# Mutating a nanobody against a beta/gamma crystallin

The target is a beta/gamma crystallin from Rhodobacterales: MTPFQCTTFAAILIATPALAQNDVFYVSGAGDDYTIASNANGYVLTSRYPKARFVEAGADSRVVRGVETFYFGKDCDAFHDLFGNGTWGWANGGFGAEFDGFRLMFPRQELPEGPGLDCRW

The starting nanobody: ELQLVESGGGLVQAGGSLTVSCAASGFTLSDYIAGWSRQAPGKERELVAGISRGGRAAYADTVKGRFTISRDNAKNTLYLQMNSLKPEDTAMYYCARPKSRSAIFTIGSGYWGQGTQVTVSG

Computed backbone of the complex, before any changes:
Amino acid sequence: MTPFQCTTFAAILIATPALAQNDVFYVSGAGDDYTIASNANGYVLTSRYPKARFVEAGADSRVVRGVETFYFGKDCDAFHDLFGNGTWGWANGGFGAEFDGFRLMFPRQELPEGPGLDCRW
Amino acid sequence: ELQLVESGGGLVQAGGSLTVSCAASGFTLSDYIAGWSRQAPGKERELVAGISRGGRAAYADTVKGRFTISRDNAKNTLYLQMNSLKPEDTAMYYCARPKSRSAIFTIGSGYWGQGTQVTVSG
Repeated sequence: MTPFQCTTFAAILIATPALAQNDVFYVSGAGDDYTIASNANGYVLTSRYPKARFVEAGADSRVVRGVETFYFGKDCDAFHDLFGNGTWGWANGGFGAEFDGFRLMFPRQELPEGPGLDCRW
Repeated sequence: ELQLVESGGGLVQAGGSLTVSCAASGFTLSDYIAGWSRQAPGKERELVAGISRGGRAAYADTVKGRFTISRDNAKNTLYLQMNSLKPEDTAMYYCARPKSRSAIFTIGSGYWGQGTQVTVSG
């Protein structure tokens, strides 16, 4: 009996759509890779690798680590579970999002077809 | 004239210890959250540790229990004490602070120094 039998079941469940095998990576201004998918509500940006952030919260200050997800909405709103609400838009030569204390930029890159194409900064 | 200057890196054997320092000038270090990140060749930068303005520390899981971040306000200096070093700790180590009074420290924004090389052999 191996200690990792549960890992085998998880790998079977993750054998998902072939679209994940053709990932196009978008590179942020800080050099981080993302995949981007669209749906009826906007875009979902998922980091290629786990990210860690220090969050000051008095006695509860902590490092949060995981694959990060940014949501770009069709109303030009943006969301991240740590940075909260922001805005996103197209700019000459790229696109990006603004949050309180954080800016995510993708210079010289274009989003795939989807909602929110008229979001200007 | 804002500067962050890392020092104290070097070659150390696996299982050994090393302390790196970050001297800050042009601003008061304790007015900001601050932290250490590292980058190994061919790898993305990763957060190692952070310290709040009030002195509370937190660590990435990969270093928790082995590394200690601290700040000496009188010397305006940030420290990272690294114990039980492993070859995978080999990296350029950078100290950093955010540009503003953000409560979130992240790699790729803010001010950071030139780095100090830590090499763990064995």

The nanobody sits against target strands carrying K51, R53 and F54, and loops carrying E56, L82 and F83. Numbering runs sequentially along each chain, not by an antibody scheme. All structures and outcomes are computed rather than measured, reflecting how a model rates each predicted interface.

Each candidate is built on and compared with the template, the best design so far.

## I104V + G108D

Q: In CDR3, I104 touches target R53, L82 and F83, while G108 grazes target A30. What happens when one shrinks and the other gains a charge?

A: Predicted affinity rises, and this becomes the template. V104 keeps target L82 and F83, while D108 meets target A30 and F102 and forms a salt bridge with target R53. That bridge plausibly outweighs repulsion from nearby target D32, though neither mutation is tested alone.

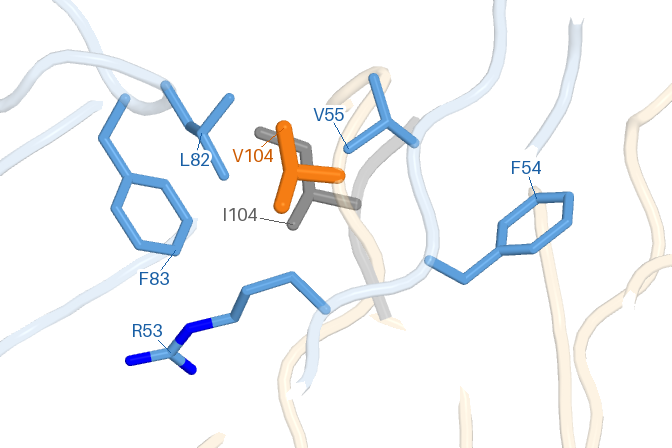
I104V, with the old side chain gray, the new one orange, and target R53, L82 and F83 blue. Throughout, dashed lines are the polar contacts of just the one model drawn; the text follows the consensus of the predictions, so the two can differ.

## A57P + S109T

Q: A57 in CDR2 has no steady partner, and S109 in CDR3 skims target G101, F102 and R103. How do proline and threonine fare?

A: The candidate is inferior by the score. P57 brushes target F54 and S61, and T109 rests on target F102. These contacts don't explain the drop.

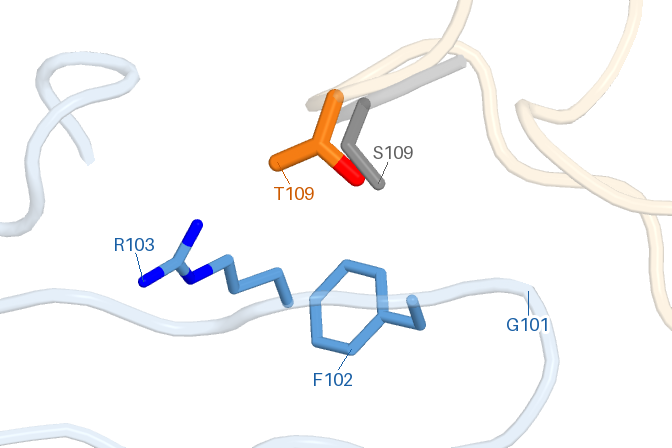
S109T beside target G101, F102 and R103.

## S52Y + T106V

Q: S52 in CDR2 lies against target F54 and E56. T106 in CDR3 hydrogen-bonds to target R53 and touches target F102. What do tyrosine and valine do?

A: Predicted affinity falls sharply, and the nanobody can no longer be placed reliably. Tyrosine may be too bulky here, but either mutation could be responsible.

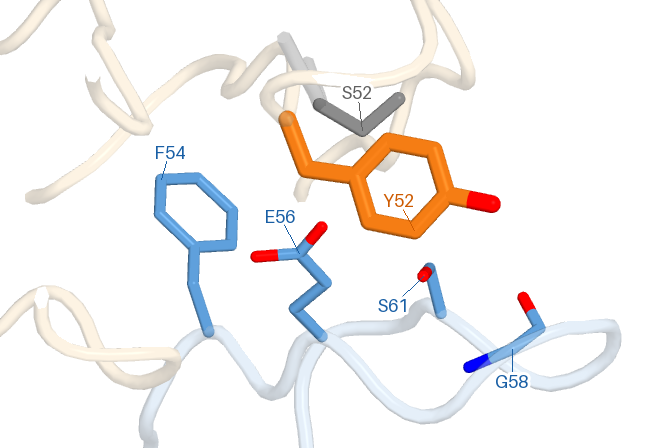
S52Y with target F54, E56, G58 and S61.

## R56N + V104I

Q: R56 in CDR2 touches target A59, and V104 meets target L82 and F83. What if asparagine accompanies a return to isoleucine?

A: The pair is predicted to be harmless, but is not kept. N56 adds target G58, and I104 keeps valine's partners, so the interface changes little.

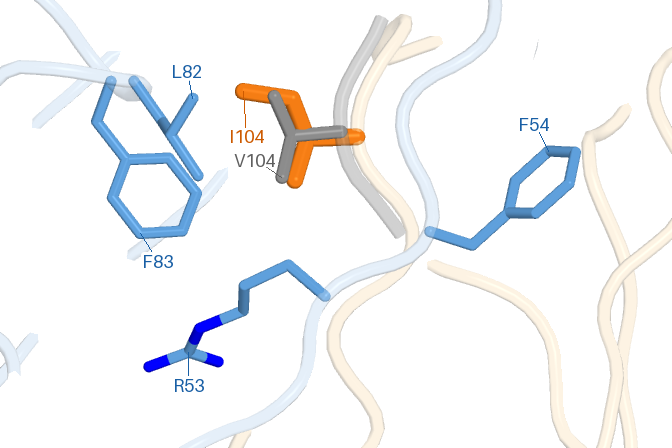
V104I near target L82 and F83.

## R56V + A58Y

Q: In CDR2, R56 contacts target A59, and A58 nestles against target F54 and R62. How do valine and tyrosine compare?

A: They are far inferior by the score. V56 makes only glancing contacts, and Y58 keeps target F54 but trades target R62 for V63. The ring may crowd a spot suited to alanine.

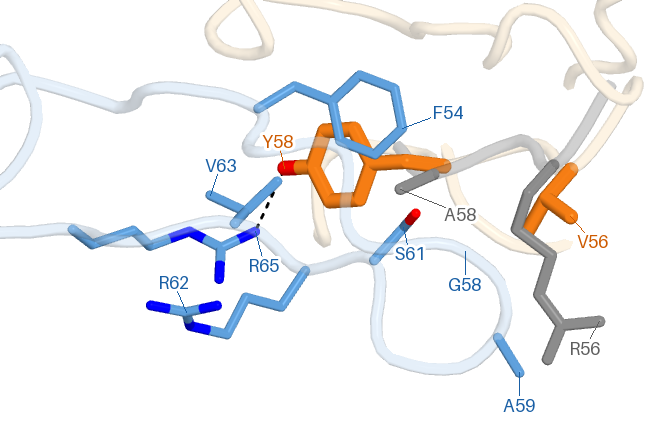
R56V + A58Y among target F54, A59, R62 and V63.

## R53Y + V104I

Q: Binder R53, in CDR2, holds target E56 through a salt bridge and a backbone hydrogen bond. V104 touches target L82 and F83. What follows from replacing both?

A: Predicted affinity falls. I104 adds target R53, while Y53 touches target E56 with neither bond. Since V104I was tolerated alongside R56N, losing arginine is the likelier cause.

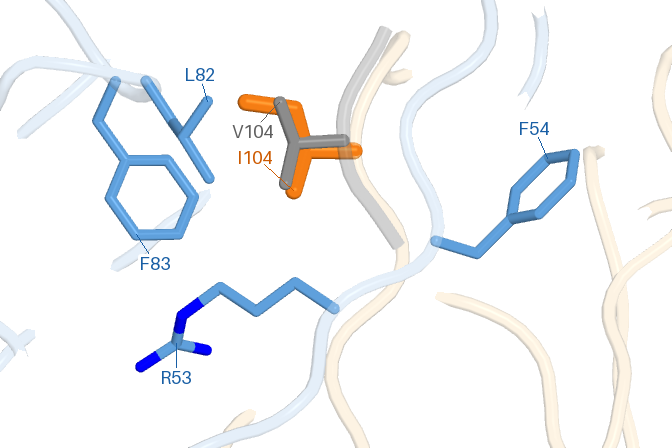
V104I with target R53, F54, L82 and F83.

## A57P + S100G

Q: A57 lacks a stable contact, while S100 in CDR3 hydrogen-bonds to target D100. What comes of proline and glycine?

A: The combination is predicted to be harmful. P57 only grazes target S61, and G100 has no lasting partner. Removing serine's hydroxyl, and with it the bond, probably contributes.

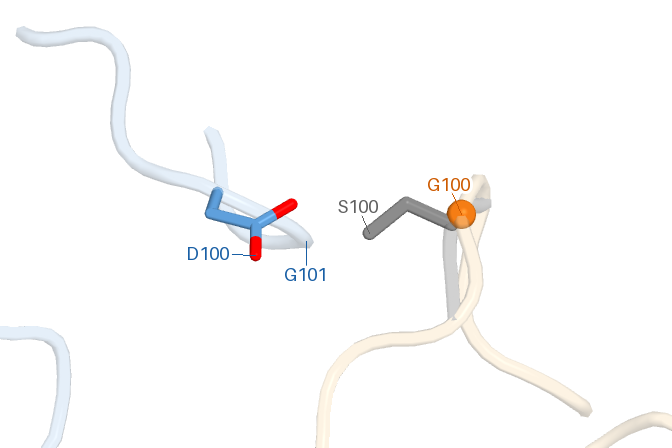
S100G beside target D100 and G101.

## F105L + S109T

Q: F105 in CDR3 leans on target F54, and their backbones share a hydrogen bond. S109 skims target G101 through R103. What about leucine and threonine?

A: Predicted affinity falls. L105 keeps only the backbone bond, T109 meets target F83 and F102, and binder T106 loses its hydrogen bond to target R53. No single cause stands out.

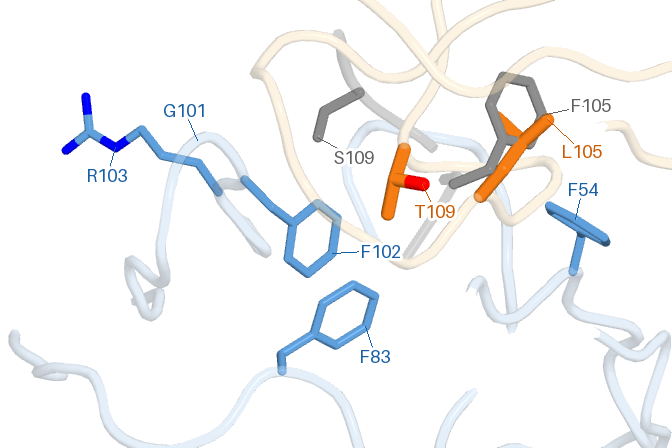
F105L + S109T with target F54, F83 and F102.

## R56L + F105I

Q: R56 touches target A59, and F105 pairs with target F54. How do two branched, greasy side chains perform?

A: This candidate is inferior by the score. L56 shifts to target G58, and I105 preserves both contacts with target F54. Binder D108 loses its salt bridge to target R53, so the cost may be indirect.

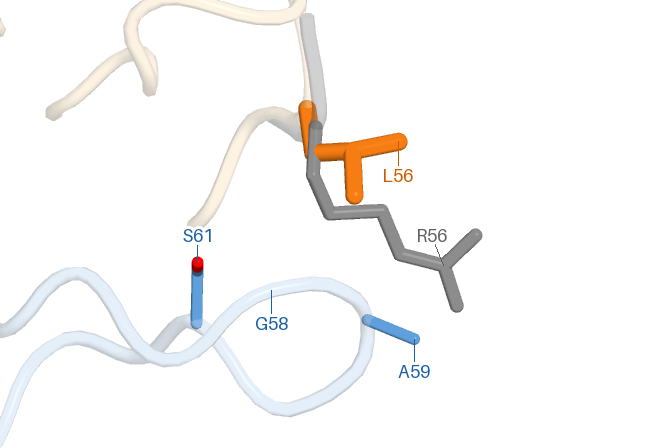
R56L near target G58, A59 and S61.

## R56L + S100L

Q: R56 rests on target A59, and S100 bonds to target D100. What if both become leucine?

A: The swap is predicted to be harmful. L56 contacts target G58, and L100 contacts target G101. Like glycine, leucine lacks a hydroxyl for target D100, which may explain both results.

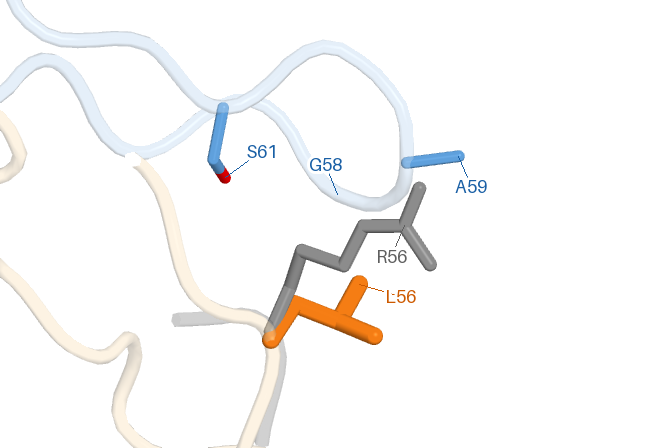
R56L alongside target G58, A59 and S61.

## F105N + I107Q

Q: F105 engages target F54, while I107 in CDR3 has no steady partner. What do two polar amides do?

A: Predicted affinity holds level, and the template stays. N105 leaves target F54 for F83, and Q107 remains unengaged. The backbone bond to target E56 passes from binder A103 to V104, suggesting that the loop compensates by shifting.

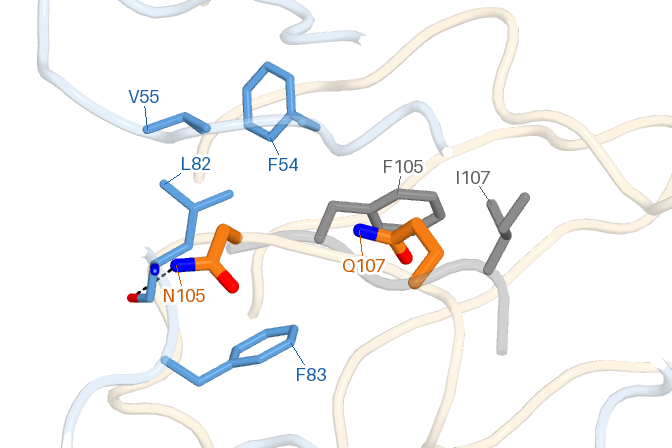
F105N + I107Q with target F54, V55, L82 and F83.

## T106G + S109T

Q: T106 bonds to target R53 and touches target F102, which S109 only brushes. What happens with glycine and threonine?

A: Predicted affinity rises sharply, making this the new template. G106 just grazes target A52 and R53, while T109 settles against target F83 and F102. S109T featured in two inferior candidates, so glycine may supply room or flexibility that lets threonine's extra methyl pay off against these rings. Neither mutation is isolated.

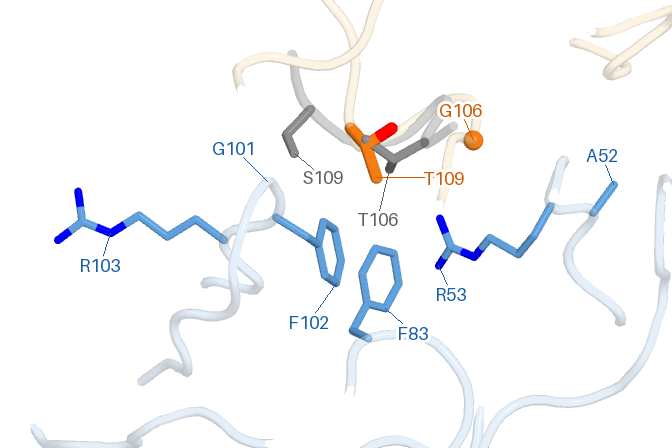
T106G + S109T among target A52, R53, F83 and F102.

## G50Y + Y59F

Q: In CDR2, G50 lightly touches target F54, and Y59 skims target V63. What comes of adding a ring and removing a hydroxyl?

A: The result is inferior by the score. F59 behaves much as before, but Y50 presses on target F54, which binder L47 and F105 both lose. The new ring seems to displace existing partners.

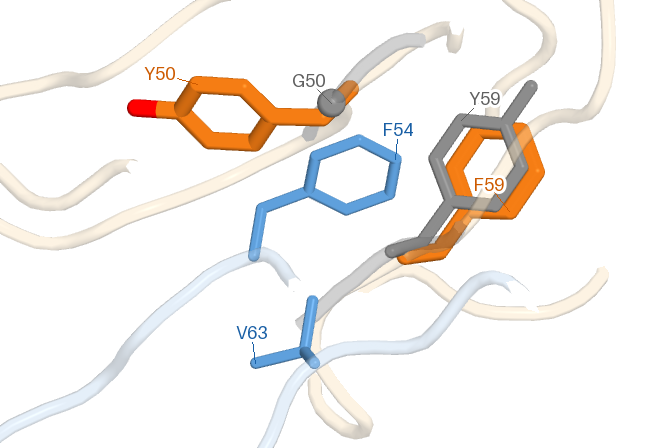
G50Y + Y59F with target F54 and V63.

## R56G + S100T

Q: R56 touches target A59, and S100 now hydrogen-bonds to target D100 and the backbone of target G101. How do glycine and threonine fare?

A: They are predicted to be harmless, leaving the template unchanged. T100 keeps both bonds, presumably through its hydroxyl. G56 makes only faint contacts, suggesting that this arginine contributes little.

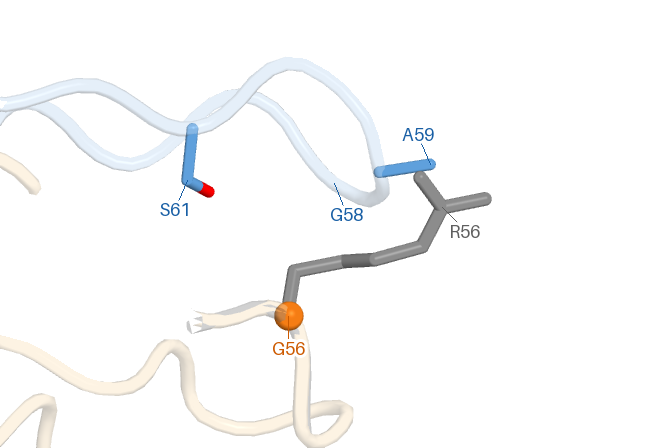
R56G beside target G58, A59 and S61.

## G50I + R53N

Q: G50 grazes target F54, and binder R53 pairs with target E56. What do isoleucine and asparagine bring?

A: Predicted affinity falls steeply. I50 meets target F54, binder L47 loses target R53 and F54, and N53 has no stable contact. Crowding and the lost salt bridge probably add up.

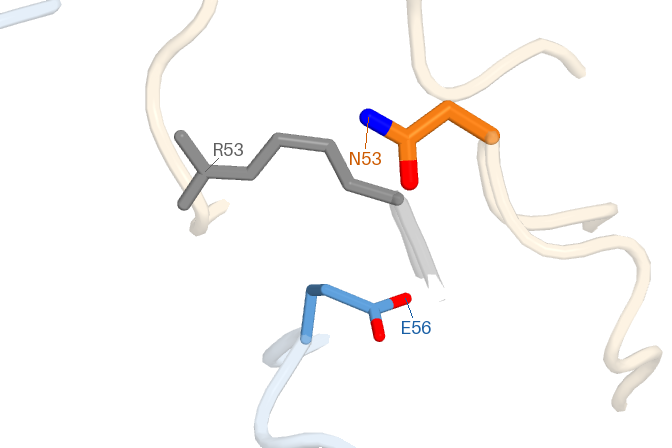
Binder R53N with target E56.

## G54S + S100T

Q: G54 in CDR2 brushes target E56, and S100 bonds to target D100 and G101. What if each grows a little?

A: The candidate ties by the score and is set aside. S54 stays peripheral, while T100 again keeps both bonds, which likely explains the tie.

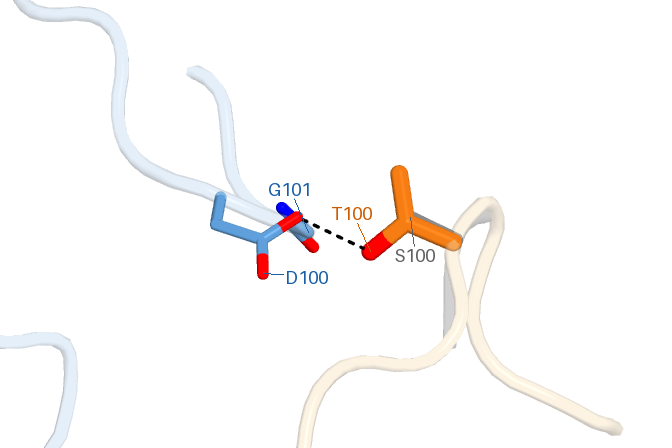
S100T next to target D100 and G101.

## G54S + A57P

Q: G54 skims target E56, and A57 has no regular partner. How do serine and proline compare?

A: Predicted affinity is about the same, so the template stands. Neither residue gains a contact, consistent with positions at the interface's edge.

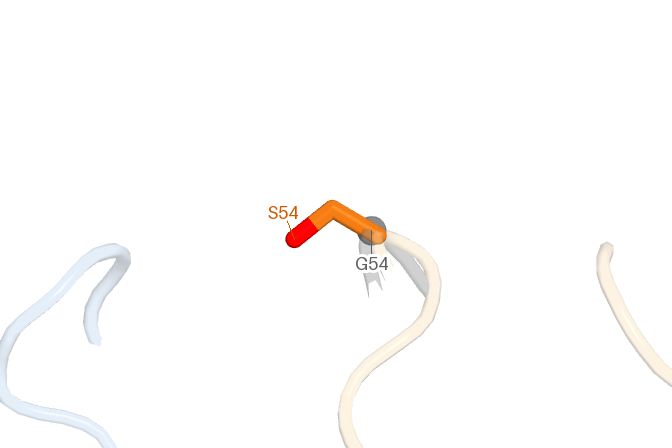
G54S, with no target residue close enough to draw.

## Y59E + S102D

Q: Y59 grazes target V63, and S102 in CDR3 brushes target D100 and G101. What do two acids do?

A: They are predicted to be harmful. E59 remains marginal, while D102 touches target G101 and approaches target D100, which loses its bond with binder S100. Repulsion between the aspartates is a plausible cause.

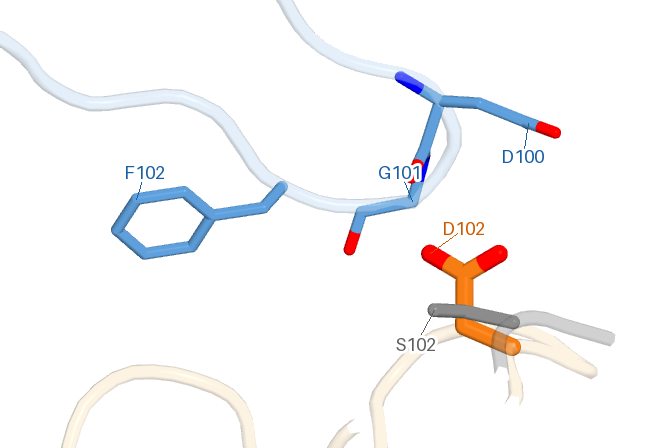
S102D near target D100, G101 and F102.

## The final design

The best design carries I104V + T106G + G108D + S109T. Its modelled interface is confident, and it is far superior to the start by the score.

Its sequence: ELQLVESGGGLVQAGGSLTVSCAASGFTLSDYIAGWSRQAPGKERELVAGISRGGRAAYADTVKGRFTISRDNAKNTLYLQMNSLKPEDTAMYYCARPKSRSAVFGIDTGYWGQGTQVTVSG

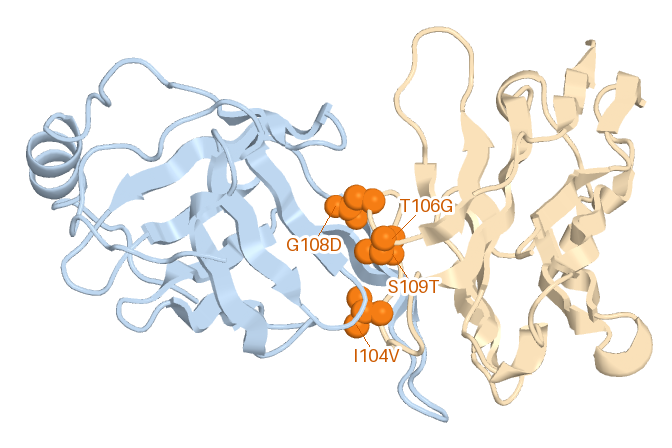
The final complex, with the target pale blue, the binder pale orange and the mutated side chains as orange spheres.

## What this target wants

In CDR3, the predictions favor an acid at binder 108 facing target K51 and R53, a hydroxyl at binder 100 for target D100, and valine or isoleucine at binder 104 against target L82 and F83. They also favor binder G106 together with T109, which reaches target F83 and F102. Binder A103 and F105 add backbone bonds to target E56 and F54.

Elsewhere, the predictions favor binder R53 opposite target E56, and small residues at binder 50, 52 and 58 around target F54, which the hydrophobic binder I33 and L47 already cover. They disfavor bulk at those small positions and an acid near target D100. Because mutations come in pairs, each single-position preference remains an inference.